# Fitting a helical minibinder to a CoA-binding domain

The surface covered by this binder is a patch of loops and helical turns, with a little strand, on a CoA-binding domain-containing protein from an unclassified Marinobacterium. Acidic, aromatic and aliphatic side chains lie close together there. The binder is an 89-residue minibinder with four helices.

Target sequence: MLDKILNAFRNSKWRGSSFIIVGIDFVEHQLAQALLERGGKIIAFIDDEPWSHKTEMLGAPLRYPSEIEALAQRHDVQAVVTFNQRAELLPDECIQQLSSMNIPTVQMDPNLSLEEQLNTISSTLASYEQK

Starting binder: SLLRRVLERYIEKHKRRIRDALPDDPEKAEEVIERLKAAAEKTLARAEREGMTPEEMMKAFFLEMKPIYSEVDNEKLEFLAYLVLKRAQ

The two are predicted to dock like this:
Amino acid sequence: MLDKILNAFRNSKWRGSSFIIVGIDFVEHQLAQALLERGGKIIAFIDDEPWSHKTEMLGAPLRYPSEIEALAQRHDVQAVVTFNQRAELLPDECIQQLSSMNIPTVQMDPNLSLEEQLNTISSTLASYEQK
Amino acid sequence: SLLRRVLERYIEKHKRRIRDALPDDPEKAEEVIERLKAAAEKTLARAEREGMTPEEMMKAFFLEMKPIYSEVDNEKLEFLAYLVLKRAQ
């Protein structure tokens, strides 16, 4: 009984939390899958190639970087997560706009374990709620 | 030409993904890139000859990219092969 209760908490830890993930590569797919498995939602993945934009990944649409702010306004986005350091996908101007909407951007280290990545998101969200 | 510009721009952006997939084997990463460049020249020549649109050319190129990735035993390159196959559809 205790193990089932603890598993239910772990499997629902991210319920009600929605994310935009910048990039569509291996590390983004792994993190998104982990969030989904734990009750989270992916609003969109961000990619700048036109050949992406009639496809889905893990049930979420692929969108252009220029759509990030509009998506964040239309949905209850908790954070925007990026492993991508390219300015074209998440330029400083976009980060500033998201910050004005009280939405943190998380720069994820791809060398972290999946659990460490999830803990990074948790810590960032906890810090933002106290502001 | 438009076709050449589209294809060269795509390859330039895609080089980083290949290098990131093989961080401990940069010689292999460059070999893969050179094979992609060779496949791109063949695809471009065909696309110009047949009057392909940029979208038709890129779908044909994605089909050429997939086996190049699959010959390298690397899970990140296999994921890139999956992505390009989805683009070809």
């Amino acid at each position: 009984m205790l193990d089932k209760i603890l598993n239910a908490f772990r499997n629902s830890k991210w319920r009600g939390s929605s994310f935009i993930i910048v990039g569509i590569d291996f590390v983004e797919h792994q993190l998104a899958q982990a969030l989904l498995e734990r009750g989270g939602k992916i609003i969109a993945f961000i990619d700048d190639e036109p050949w992406s934009h009639k496809t889905e990944m893990l049930g979420a649409p692929l969108r252009y970087p220029s759509e990030i702010e509009a998506l964040a306004q239309r949905h209850d986005v908790q954070a925007v997560v990026t492993f991508n350091q390219r300015a074209e996908l998440l330029p400083d101007e976009c980060i500033q706009q998201l910050s004005s909407m009280n939405i943190p951007t998380v720069q994820m280290d791809p060398n972290l374990s999946l659990e460490e990545q999830l803990n990074t998101i948790s810590s960032t969200l906890a810090s933002y709620e106290q502001k | 030409s438009l076709l050449r510009r589209v294809l060269e721009r795509y390859i330039e952006k895609h080089k980083r993904r290949i290098r990131d997939a093989l961080p401990d084997d940069p010689e292999k990463a460059e070999e893969v890139i050179e094979r992609l460049k060779a496949a791109a020249e063949k695809t471009l020549a065909r696309a110009e000859r047949e009057g392909m649109t940029p979208e038709e050319m890129m779908k044909a190129f994605f089909l050429e990219m997939k086996p190049i990735y699959s010959e390298v035993d690397n899970e990140k390159l296999e994921f890139l092969a999956y992505l390009v196959l989805k683009r070809a559809q």

All structures and binding outcomes here are computed from models of the complex, not measured. Each trial makes substitutions in the working design, the best binder so far. The starting binder fills that role first, although it has no reliably modelled position on the target.

## Trial 1

Predicted binding strength for the F62→L/L80→V variant is lower than for the working design. Both substitutions shrink hydrophobic side chains, in helices 3 and 4 respectively. Neither binder docks convincingly, so no contacts can explain the difference. The starting sequence stays.

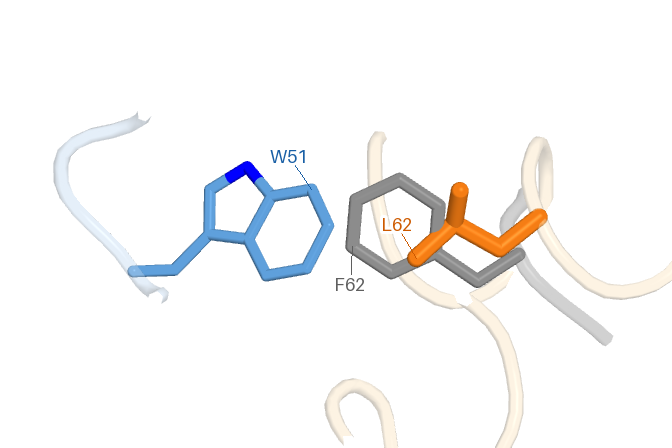
F62→L near target W51, with the old side chain in gray, the new one in orange and target residues in blue. These views use one predicted model apiece and draw its polar contacts as dashes; only those that persist from model to model count as bonds in the text.

## Trial 2

With R9→K/K13→R engineered into helix 1, the binder is predicted to be a tighter partner. A defined complex now appears. Binder R13 forms salt bridges with target D48 and E49 and lies against E49, while binder K9 makes no lasting contact. Arginine's broad guanidinium group can engage neighboring carboxylates, which plausibly explains the gain, although the two substitutions are not tested apart. Both are carried forward.

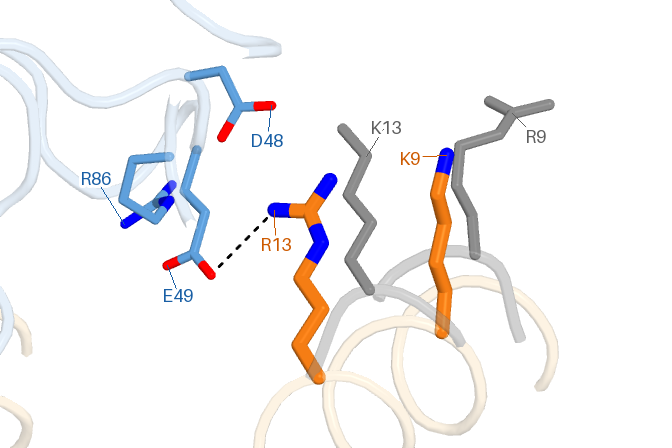
K13→R and R9→K with target D48, E49 and R86.

## Trial 3

For F62→L/E75→K, predicted affinity declines from that of the working design. Binder F62 in helix 3 rests on target W51, and binder E75 in helix 4 on target F26. The variant has no dependable binding position. Losing an aromatic partner for tryptophan or reversing a charge could be responsible, and neither substitution is kept.

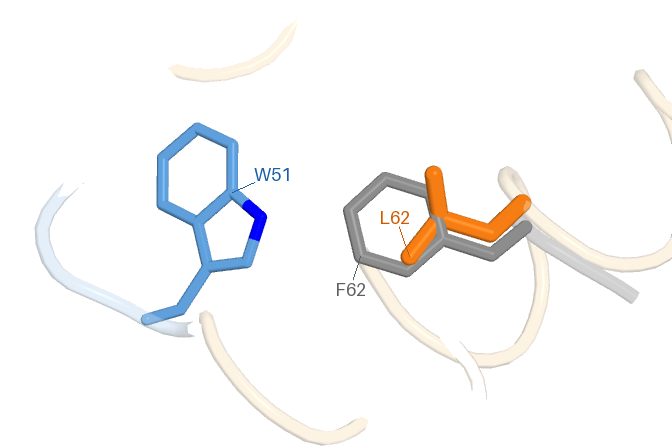
F62→L beside target W51.

## Trial 4

F62→L/E75→I/L83→Y sends predicted binding sharply downward. The same supports for target W51 and F26 are altered, along with helix 4's L83, which only grazes target I24 and M57. Tyrosine may be too bulky there, but the variant cannot be placed well enough to tell. The working design stands.

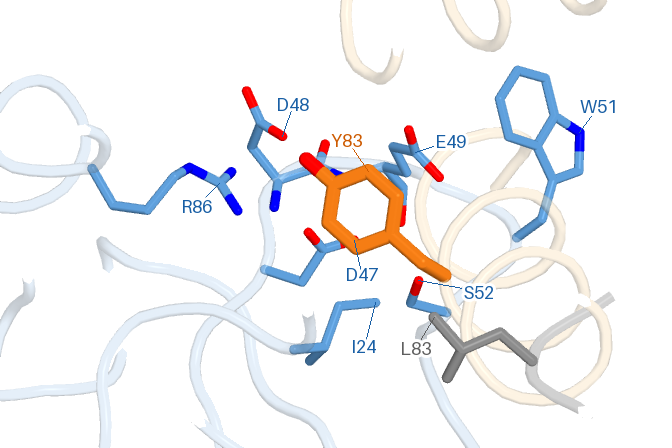
L83→Y, overlaid on the earlier design's pose, with target residues including I24, W51 and S52.

## Trial 5

For the I11→V/L77→M/R87→L variant, predicted affinity improves greatly. Positions 11 (helix 1) and 77 (helix 4) make no steady target contact before or after. In helix 4, binder R87 gives up salt bridges to target D47 and E49, and the new leucine packs against target S52. Binder K86 also gains a hydrogen bond to the backbone of target E56.

Exposed salt bridges compete with water, so trading them for close packing can pay. Helix 4 may sit better as a result, though the two other substitutions could contribute through the fold. All three join the working design.

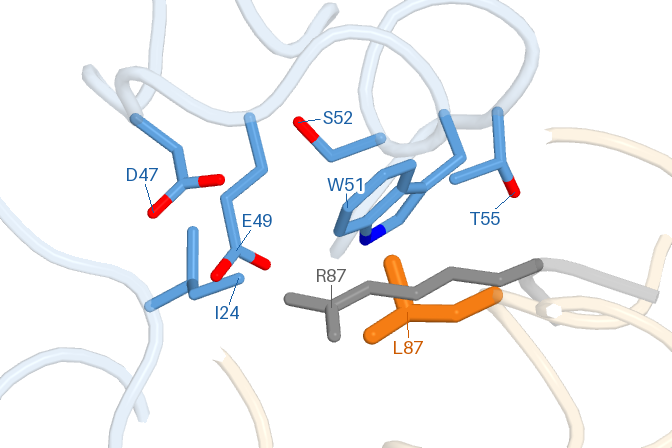
R87→L among target I24, D47, E49, W51, S52 and T55.

## Trial 6

Binding of the L7→M/H14→D variant is predicted to be stronger than that of the working design. Neither helix 1 position touches the target consistently in either form, and binder Y10 loses its packing on target W51. The contacts do not explain the gain. Both substitutions are retained.

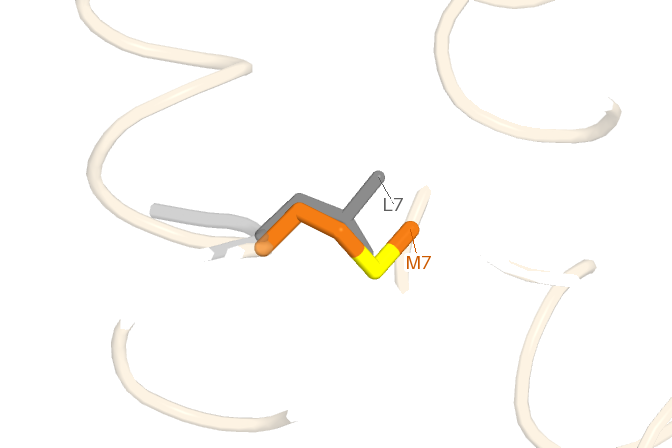
L7→M, with no target residue near enough to draw.

## Trial 7

Given E64→K/L85→R/L87→M, the binder is expected to be a looser partner. Positions 64 (helix 3) and 85 (helix 4) stay clear of the target, while M87 lies on target W51 where leucine met S52. Binder K86 gains packing on target T55, but binder Y82 leaves target H29 and binder Q89 loses its hydrogen bond to T55. The end of helix 4 seems less well seated, and the variant is dropped.

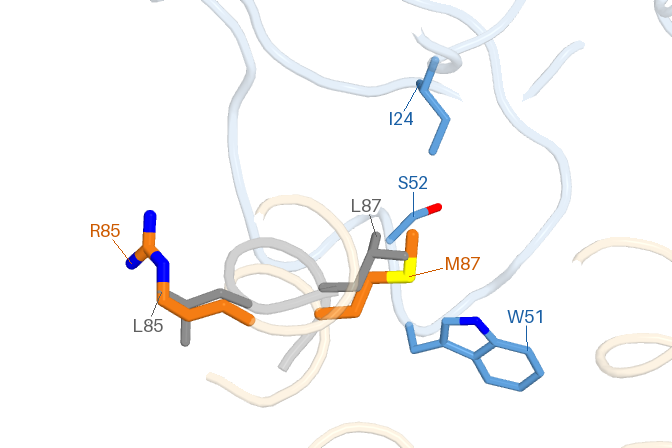
L87→M and L85→R with target I24, W51 and S52.

## Trial 8

Predicted affinity for R17→Y/L83→D/L87→G falls far below that of the working design. Binder R17 in helix 1 forms a salt bridge with target D25, while binder L83 and L87 pack on target I24 and S52. Tyrosine removes the charge, aspartate puts a carboxylate by a hydrophobic side chain, and glycine leaves nothing to pack. Any of these could explain why no reliable complex forms. None is adopted.

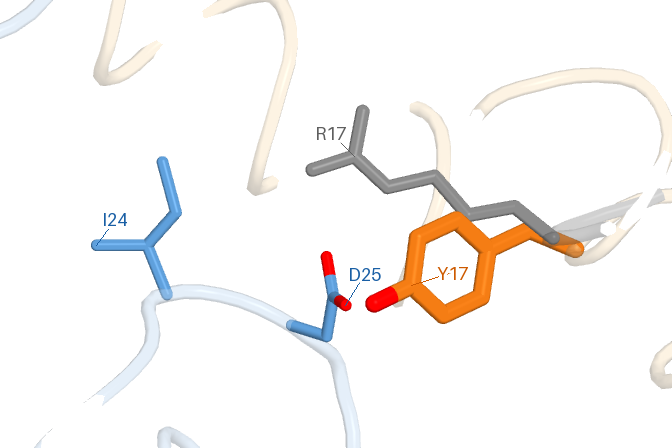
R17→Y, overlaid on the earlier design's pose, near target I24 and D25.

## Trial 9

With Y10→R/E34→A, the predicted direction is steeply downward. Binder Y10 in helix 1 lies against target E49, and binder E34 in helix 2 has no regular target contact. Arginine might seem a natural partner for glutamate, yet the variant no longer docks convincingly. The flat ring may matter more than extra charge, though an effect of A34 on the fold is possible. The working design is unchanged.

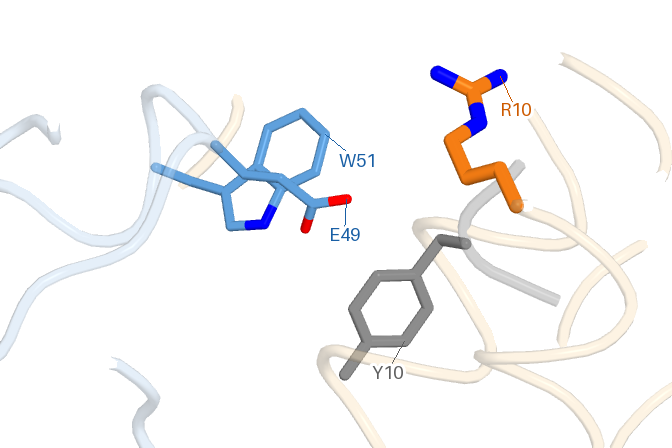
Y10→R, overlaid on the earlier design's pose, with target E49 and W51.

## Trial 10

For the M58→G/K76→R variant, computed affinity declines. Binder M58 in helix 3 packs on target W51, a contact glycine cannot supply, whereas position 76 in helix 4 meets target F26 as either lysine or arginine. Binder V6 also leaves W51, and binder Y82 and L87 leave target H29 and S52.

In exchange, binder Y10 reaches W51, and binder K9 and R16 form salt bridges with target E49 and D25 respectively. These apparently fail to repay the lost packing, and the pair is discarded.

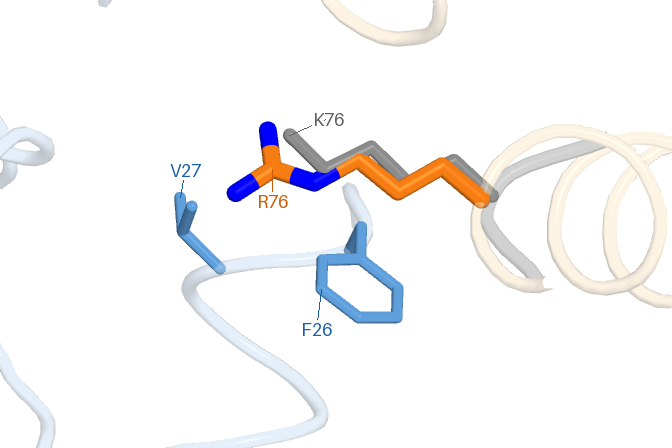
K76→R with target F26 and V27.

## Trial 11

Predicted binding strength for R13→H/F79→L is much lower than for the working design. Binder R13 by now bridges target D47, D48 and E49, and binder F79 in helix 4 spreads across target D25, F26 and H29. Histidine is shorter and mostly uncharged, and leucine lacks the broad aromatic face. With both altered, the model finds no settled complex, so neither is kept.

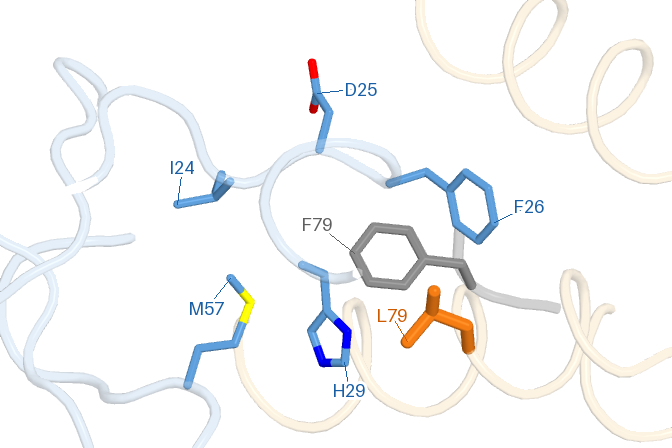
F79→L with target I24, D25, F26, H29 and M57.

## Trial 12

E75→R/K76→V/K86→F is predicted to make the binder a far looser partner. All three sit in helix 4. Binder E75 and K76 lie against target F26, and binder K86 holds target E56 through packing, a salt bridge and a backbone hydrogen bond. Phenylalanine's side chain can make neither polar bond, and valine has less reach than lysine. The binding position becomes uncertain, with no single cause identifiable, and the variant is set aside.

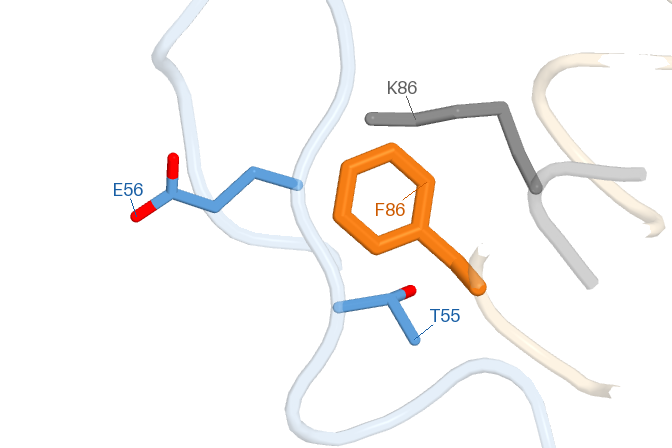
K86→F beside target T55 and E56.

## Trial 13

For E55→M/F79→D, predicted affinity shows a large decline from the working design. Methionine cannot maintain the salt bridge from binder E55, in helix 3, to target K54. Aspartate at binder position 79 replaces a ring with a negative charge near target D25, probably adding repulsion to lost packing. No trustworthy pose remains, and the working design stays.

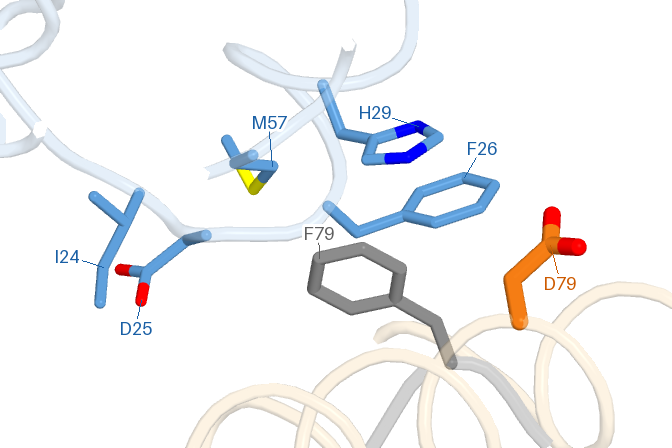
F79→D with target I24, D25, F26, H29 and M57.

## Trial 14

K59→P/Y82→M moves predicted binding strongly downward. Proline removes a like-charge pairing between binder K59 and target K54, but it is also liable to distort helix 3. In helix 4, M82 meets target M57 where tyrosine met H29, and binder F79 gains M57 too. Meanwhile, binder L83 loses target I24, binder K86 its salt bridge to target E56, and binder Q89 its hydrogen bond to target T55. Helix 4 appears to have slipped, and neither substitution is taken up.

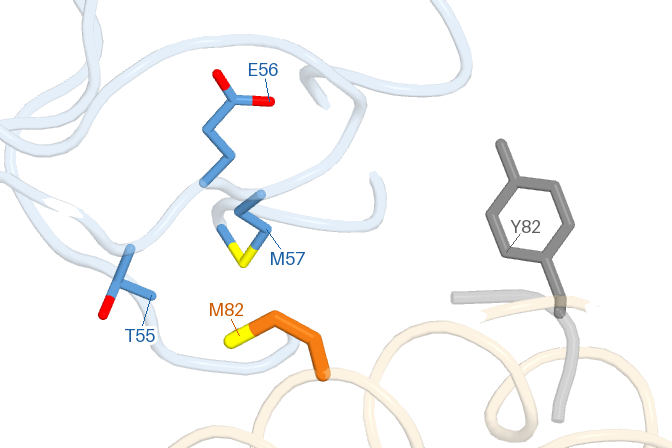
Y82→M, with the old binder overlaid on the new pose, near target T55, E56 and M57.

## Trial 15

For the R13→V/K76→G/Q89→F variant, modelled affinity drops steeply. Valine cannot bridge the target's acidic D47–E49 stretch, and glycine has no side chain to lay on target F26. Phenylalanine in the binder's terminal loop lacks the amide that glutamine can offer target T55. Three separate regions are disturbed and no reliable complex results, so all three substitutions are dropped.

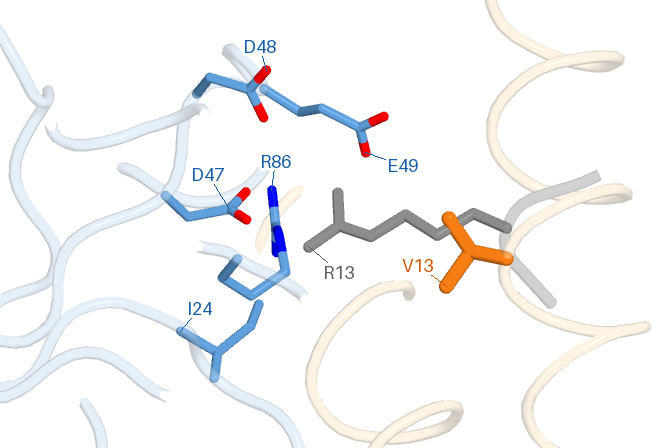
R13→V, overlaid on the earlier design's pose, with target I24, D47, D48, E49 and R86.

## Trial 16

Binding of R13→E/R17→D/Y82→M is predicted to be much weaker than that of the working design. The two helix 1 arginines that pair with target D47–E49 and D25 become acids, and the ring resting on target H29 is removed. Repulsion from those carboxylates likely outweighs any relief from ending the like-charge approach of binder R13 to target R86. The variant has no convincing placement and is not retained.

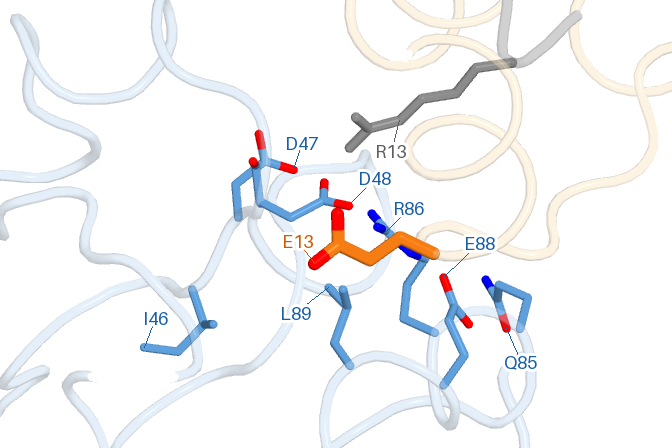
R13→E, overlaid on the earlier design's pose, with target residues including D47, D48 and R86.

## Trial 17

With F62→D/L87→F, the binder is expected to hold the target more loosely. The old side chains pack on target W51 and S52 respectively, but neither replacement makes a steady contact, and the binder shifts. Binder V6 moves from W51 to target P50, and binder Y10 gains packing and a hydrogen bond with target D48. Binder M58 loses W51, and binder E75 loses target F26. A complex can thus be modelled without F62, but the broken cluster around W51 probably makes it poorer. The working design remains.

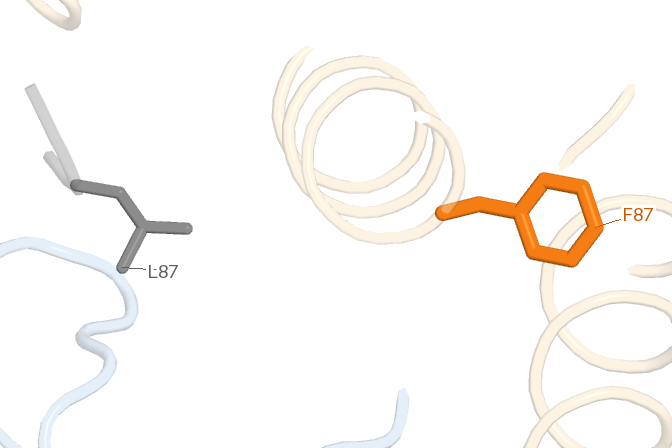
L87→F, with the old binder overlaid on the new pose and no target residue near enough to draw.

## Trial 18

Predicted affinity for Y10→R/F79→M/L87→I lies far below that of the working design. The rings lying on target E49 and on target D25, F26 and H29 give way to flexible chains, and the leucine on target S52 becomes β-branched. The model no longer settles on a binding position. Positions 79 and 87 stay hydrophobic, which suggests that shape matters there, although Y10→R alone might account for the loss. None of the three is kept.

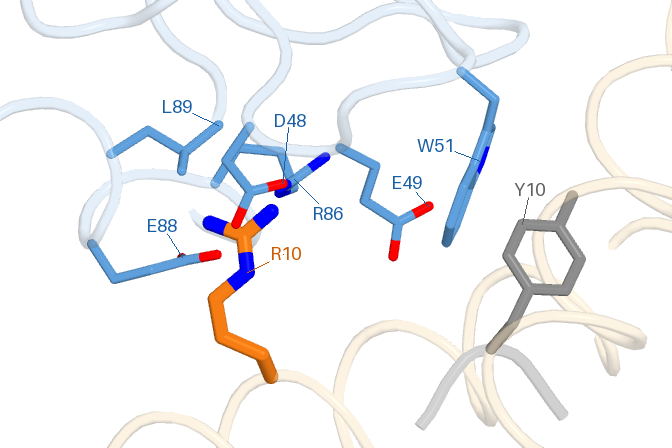
Y10→R, overlaid on the earlier design's pose, with target residues including D48, E49, W51 and R86.

## What the target asks of a binder

The best design is the one from trial 6, carrying L7→M/R9→K/I11→V/K13→R/H14→D/L77→M/R87→L. It is predicted to bind far better than the starting binder, through a confidently modelled interface.

Final binder: SLLRRVMEKYVERDKRRIRDALPDDPEKAEEVIERLKAAAEKTLARAEREGMTPEEMMKAFFLEMKPIYSEVDNEKMEFLAYLVLKLAQ

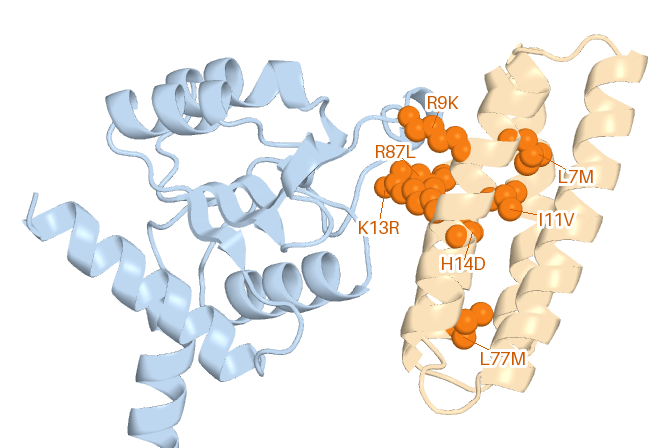
The final complex, with the target in pale blue, the binder in pale orange and side chains that differ from the start as orange spheres.

Every trial changes several residues, so the preferences at single positions are inferences. In helix 1, the predictions favor arginine at binder position 13 for target D47, D48 and E49, another arginine at 17 for target D25, and a tyrosine ring at 10 against E49. Target W51 is best served by the hydrophobic cluster of binder V6, M58 and F62, while binder E55 supplies an acid for target K54.

Along helix 4, the predictions favor the long side chains of binder E75 and K76 against target F26, an aromatic F79 across target D25, F26 and H29, and Y82 on H29. Leucines at 83 and 87 suit target I24 and S52. Binder K86 and Q89 finish the interface with polar bonds to target E56 and T55.

The predictions disfavor variants that put acids opposite the target's carboxylates, replace the rings at 10, 62, 79 or 82, or introduce glycine or proline into the contacting helices. They also caution against adding salt bridges at the expense of packing, since the favored design pairs well-placed charges with close coverage of the target's aromatic side chains.